Biochemist: A histidine on one of the target's strands meets both a loop and a helix of our 92-residue minibinder. The target is a bacterial multi-ubiquitin domain-containing protein.

Target sequence: MNDHKITILINQTPYHFEQDTLSPQNFRDAVHAPGEYEVWQILKSPDPEGQLPKDDLQVTSEVLIKSGQHYRVVPPGTFGGTDGV

Starting binder: SPAEESFAKHLEALVEILRDVVADPDLEDFNIKLSVEILEDIAKKHGVELTPSQKAIMALAKEILEKEKKLGSKLSFKEYKKYLEKIEKELQ

The two are predicted to dock like this:
């Protein structure tokens, strides 16, 4: 029988998951990122001006994923503009 | 080509997302606009020659984006279903 697959984008690349809950480490593993990388969900209310996402939420624990969600996995300090190490 | 494969995979993902949006009217944080922007980037930057089916689906996806922009919000469930039905016919 067909598996339920949830389609999300991580770093602008589509990924399919049979599970509906992902931990931050699951996101990092999917893109082969080191453990210090931060995981962020791009949250976007409908915005007619097409502005860049500004209300991203950092993923620090397991989250319920749903099709059409966008995530980024980035080095620490990316949103602060300064590398702390 | 790698660009053609990337376009096809992203287009497939968009269709899968629309199927889920239509199947679950409680979904709220999906982002079709970002998905369409990625597709446009791939096609424009790499000069991907789209098949007739891909062109038709892209036109429909851009209509969704334009209507969302005009409304300032996501479309109704009924409108997404209408677009999905047209997209599914292009995949046949």
């Amino acid at each position: 029988m067909n598996d339920h697959k949830i389609t999300i984008l991580i770093n602008q690349t589509p990924y399919h998951f049979e599970q509906d809950t992902l931990s931050p480490q699951n996101f990092r593993d999917a893109v082969h990122a080191p453990g210090e990388y931060e995981v962020w969900q791009i949250l976007k209310s409908p915005d007619p001006e097409g502005q860049l996402p500004k209300d991203d939420l950092q993923v620090t624990s397991e989250v319920l994923i749903k099709s059409g969600q966008h995530y980024r996995v980035v080095p620490p300090g990316t949103f602060g503009g300064t590398d702390g190490v | 080509s790698p660009a053609e494969e990337s376009f096809a995979k992203h287009l497939e993902a968009l269709v899968e997302i629309l199927r889920d949006v239509v199947a679950d009217p409680d979904l709220e944080d999906f982002n079709i606009k970002l998905s369409v922007e990625i597709l446009e980037d791939i096609a424009k930057k790499h000069g991907v020659e789209l098949t007739p089916s891909q062109k038709a689906i892209m036109a429909l996806a851009k209509e969704i984006l334009e209507k969302e922009k005009k409304l300032g919000s996501k479309l109704s469930f009924k409108e997404y279903k209408k677009y999905l039905e047209k997209i599914e016919k292009e995949l046949q």

Structural biologist: That is target His70, which touches binder Asn31, Leu34 and Ser35. All structures and outcomes here come from computation, not measurement.

Biochemist: Each variant mutates the best design so far. What does S35Q do?

Structural biologist: Ser35, in helix 2, hydrogen-bonds to target His70. Predicted affinity falls sharply, and no reliable binding arrangement emerges. Glutamine is probably too long for this close approach.

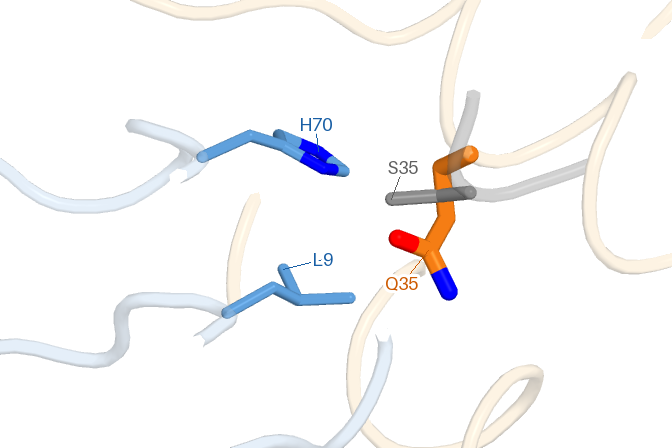
S35Q near target Leu9 and His70, with the old side chain gray, the new one orange and target residues blue. Throughout, dashed lines are the polar contacts of just the one model drawn; a bond that most other predictions lack is treated as absent in the text.

Biochemist: And D41N/S53K?

Structural biologist: Neither Asp41 nor Ser53 consistently touches the target. Predicted affinity is essentially unchanged, presumably because their replacements make no lasting contact either. Neither is kept.

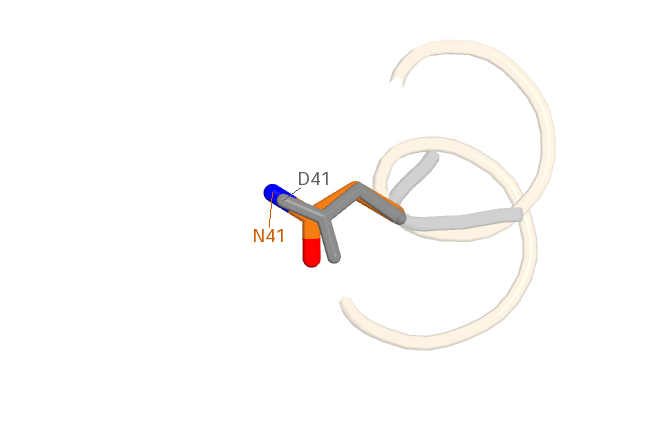
D41N, with no target residue close enough to draw.

Biochemist: What about E16D/I17P, in helix 1?

Structural biologist: Glu16 hydrogen-bonds to target Thr7 and His16, while Ile17 rests against target Thr7 and Gly68. The predicted loss is large, and the binder cannot be placed with confidence. Aspartate may fall short and proline may distort the helix, but their effects cannot be separated.

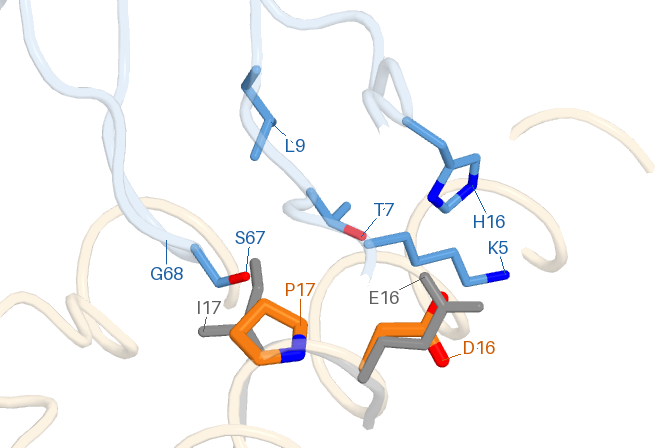
E16D/I17P near target Thr7, His16 and Gly68.

Biochemist: How does G72F fare?

Structural biologist: Gly72 lies in a loop outside the interface. The mutation is computed to be about neutral and is dropped. Phe72 finds no partner, though the binder shifts: its Phe30 gains target Ile42, Leu43 and Lys44, while its Asp29 leaves target Gln41 and Gln69. Those changes may cancel.

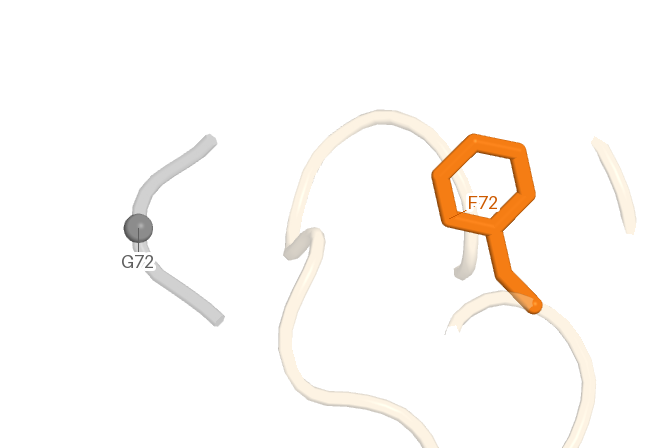
G72F, with the old binder overlaid on the new pose and no target residue nearby.

Biochemist: What happens with L27N?

Structural biologist: Leu27, in the loop after helix 1, leans on target Lys66. Predicted affinity rises greatly, making this the best design so far. Asn27 keeps that contact and adds a hydrogen bond to the backbone of target Ser67, which leucine's side chain cannot offer. That likely outweighs the lost bond between binder Asp29 and target Gln41.

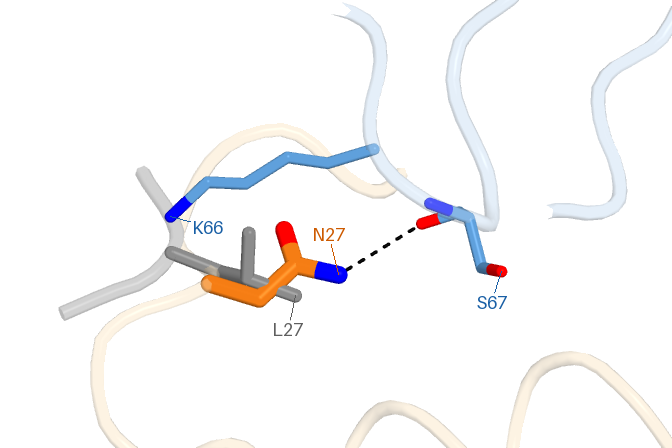
L27N beside target Lys66 and Ser67.

Biochemist: With Asn27 in place, what about H10F/S35G?

Structural biologist: His10 touches target Pro14 and hydrogen-bonds to the backbone of target Gln12; Ser35 bonds to target His70. The pair is expected to hurt badly. Phe10 retains only Pro14, and Gly35 loses its partner. The binder's loop also loses packing against target Lys66 and Gly68, plus its backbone bond to Gly68. Glycine may loosen helix 2, though neither mutation is isolated.

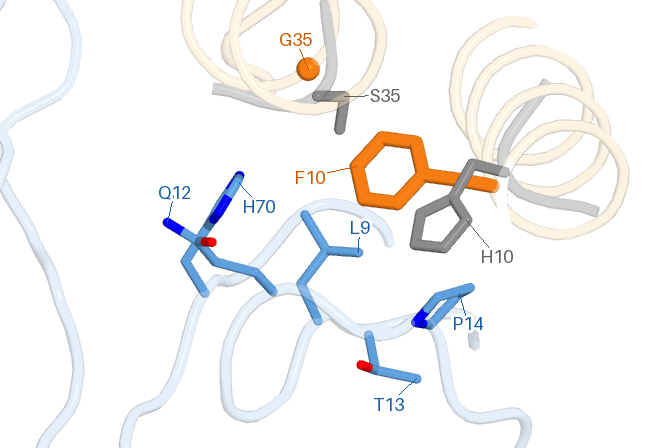
H10F/S35G near target Gln12, Pro14 and His70.

Biochemist: And D24E/S35P?

Structural biologist: In the best design so far, loop residue Asp24 forms a salt bridge with target Lys66, and Ser35 holds target His70. This variant is computed to be strongly unfavorable. Both interactions vanish, Pro35 merely grazes target Leu9, and binder Phe30 leaves target Gly68. Proline lacks a hydroxyl and may strain the helix, but the broken salt bridge could matter too.

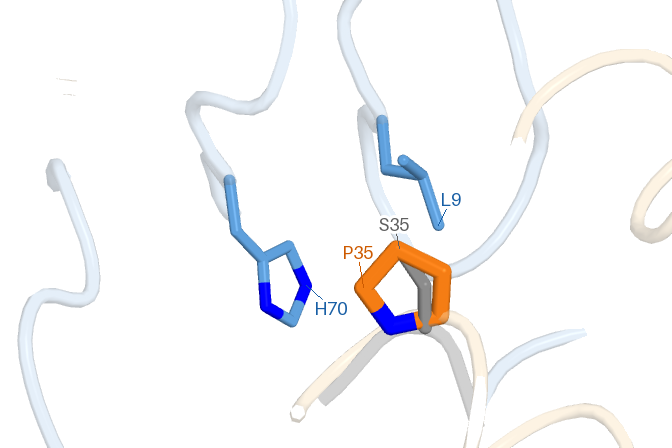
S35P near target Leu9 and His70.

Biochemist: What comes of A13R/E16L?

Structural biologist: Ala13 sits against target Pro14, and Glu16 bonds to target Thr7 and His16. Predicted affinity falls steeply, leaving no trustworthy model of the complex. Arginine may crowd a snug spot, and leucine cannot replace glutamate's hydrogen bonds.

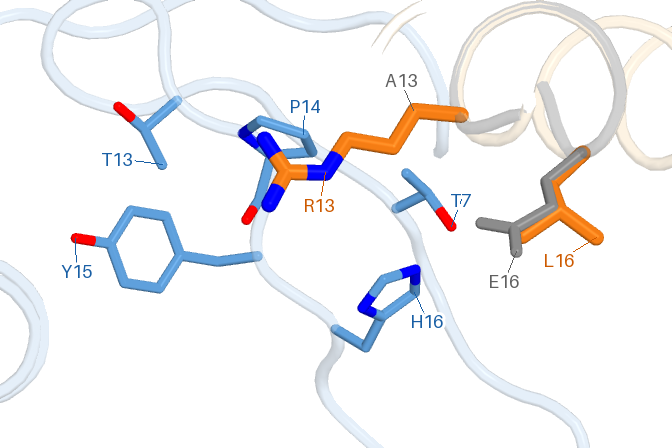
A13R/E16L overlaid on the earlier pose, near target Thr7, Pro14 and His16.

Biochemist: What about S53K alone?

Structural biologist: Ser53, in helix 3, has no regular target partner. Predicted affinity hardly moves, consistent with lysine finding none either. Serine stays.

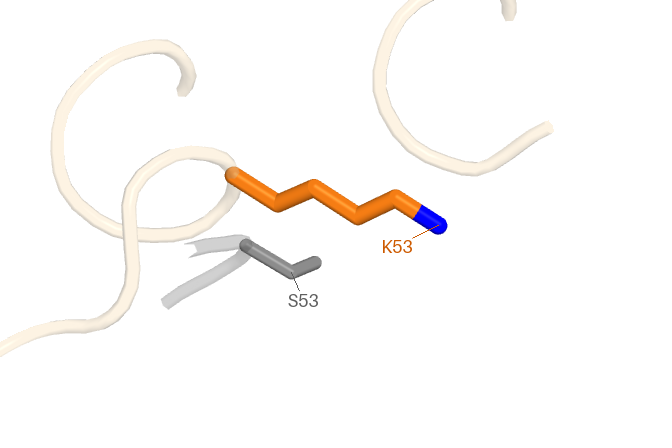
S53K, with no target residue in range.

Biochemist: And its neighbor, with P52E?

Structural biologist: Pro52 is also off the interface. There is no appreciable predicted gain or loss, and Glu52 forms no lasting contact, so it is set aside.

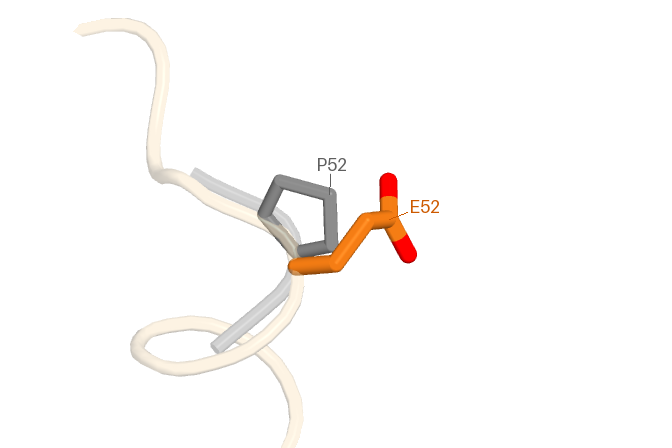
P52E, with no target residue nearby.

Biochemist: How does A13L/E16H/I17T/N27Y do?

Structural biologist: On the target, these binder residues meet, respectively, Pro14; Thr7 and His16; Thr7, Ser67 and Gly68; and Lys66 and Ser67. The result is a large predicted loss, with no dependable placement. Altering size and hydrogen bonding together probably spoils the fit, but no single mutation can be blamed.

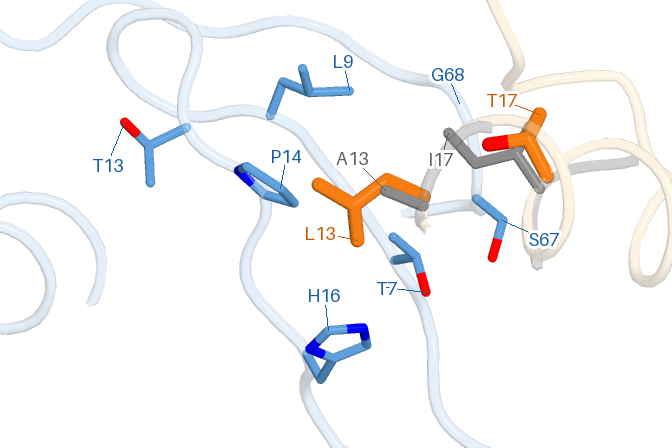
A13L and I17T overlaid on the earlier pose, near target Thr7, Pro14, Ser67 and Gly68.

Biochemist: What does A23S/F77K do?

Structural biologist: Ala23 in helix 1 and Phe77 in helix 4 lack stable target contacts. The pair is expected to help, and joins the best design so far. Neither new residue engages the target, so the contacts do not explain the gain.

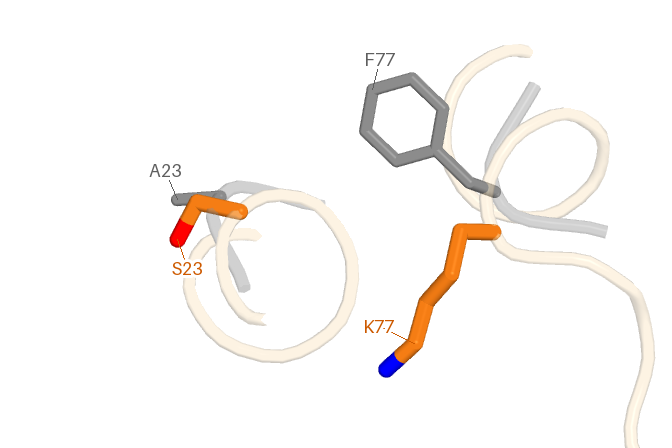
A23S/F77K, with no target residue close enough to show.

Biochemist: Building on that, what about H10N/K33S/I42L/E90Q?

Structural biologist: His10 contacts target Gln12 and Pro14, Lys33 brushes target Ser45, and Ile42 and Glu90 have no consistent partners. Predicted affinity rises, and all four are carried forward. Asn10 keeps Pro14 but not the Gln12 bond, and the others make no persistent contact. Binder Lys9 also leaves target Pro14, and binder Asp29 loses its hydrogen bond to target Gln69. These losses leave the improvement unexplained.

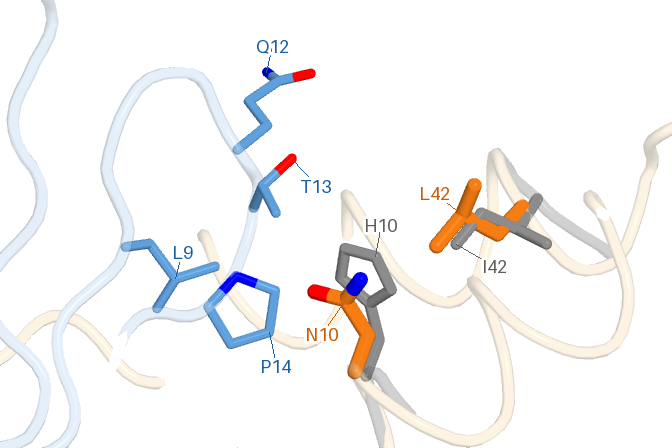
H10N and I42L with target Leu9, Gln12, Thr13 and Pro14.

Biochemist: And N27P/K62R?

Structural biologist: Asn27 engages target Lys66 and Ser67, while Lys62 in helix 3 is outside the interface. The variant is computed to be unfavorable. Pro27 only skims Lys66, and Arg62 stays unengaged. Binder Asp26 gains a backbone hydrogen bond to Lys66, apparently too little to replace asparagine's interactions.

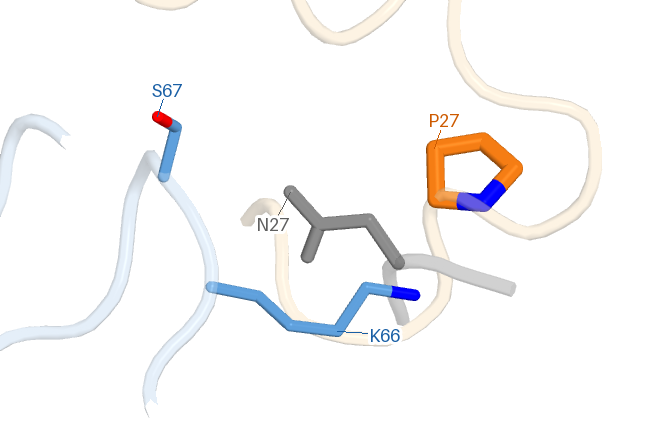
N27P beside target Lys66 and Ser67.

Biochemist: What follows from L34V/E37D?

Structural biologist: In helix 2, Leu34 lies against target His70, while Glu37 has no settled partner. Predicted affinity falls a long way. Val34 still touches His70 and Asp37 adds no contact, but binder Ser35 loses its bond to that histidine. Both replacements suit helices less well and may displace the serine.

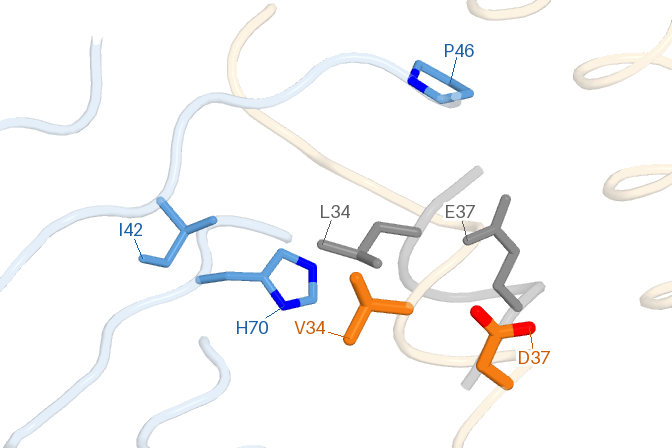
L34V/E37D near target Ile42, Pro46 and His70.

Biochemist: How about D29G?

Structural biologist: Loop residue Asp29 rests on target Gln69. The mutation is expected to hurt. Gly29 loses that contact, binder Asn27 slips off target Lys66, and the backbone of binder Asn31 loses its bonds to target Gly68 and His70. Glycine's flexibility probably unsettles the loop.

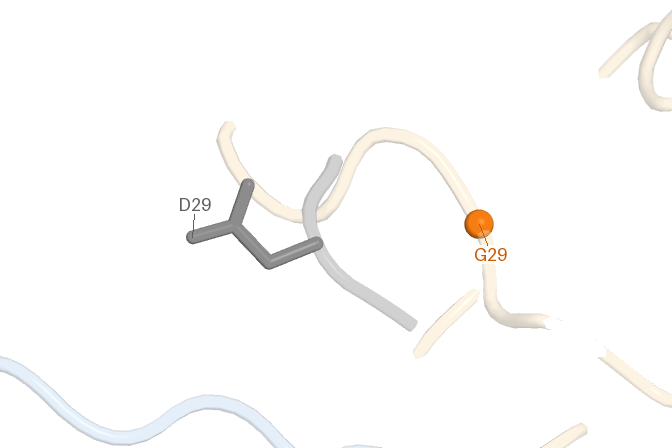
D29G, with the old binder overlaid on the new pose and no target residue in range.

Biochemist: Which design is best overall?

Structural biologist: The one carrying H10N/A23S/L27N/K33S/I42L/F77K/E90Q, with a large predicted gain over the start and a confidently modelled interface.

Final binder: SPAEESFAKNLEALVEILRDVVSDPDNEDFNISLSVEILEDLAKKHGVELTPSQKAIMALAKEILEKEKKLGSKLSKKEYKKYLEKIEKQLQ

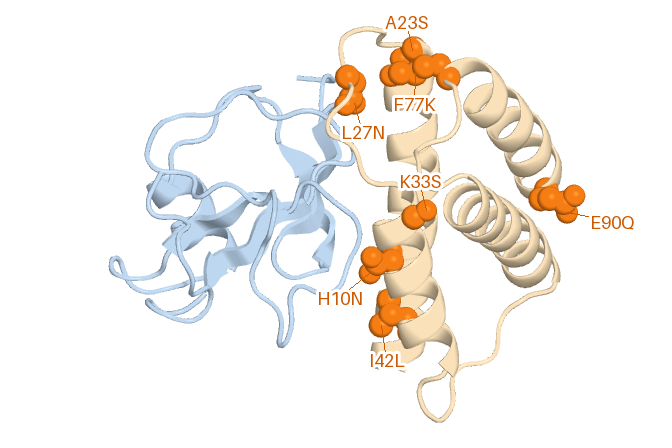
The final complex, with the target pale blue, the binder pale orange and mutated side chains as orange spheres.

Biochemist: So what does this target want from a binder?

Structural biologist: The predictions favor a loop fitted along target Lys66 to His70. Binder Asn27, whose amide reaches the target backbone, is the clearest individual gain. Around it, acidic Asp24 pairs with target Lys66, Asp29 and Phe30 supply packing, and Asn31 supplies backbone hydrogen bonds.

In helix 1, they favor small Ala13 against target Pro14, long, polar Glu16 reaching target Thr7 and His16, and hydrophobic Ile17, though these were only mutated in combination. In helix 2, they favor hydrophobic Leu34 and the small hydroxyl side chain of Ser35 at target His70.

They argue against glutamine at binder position 35 and against glycine or proline at the contact positions where those were tried. Even conservative mutations near target His70 deserve caution.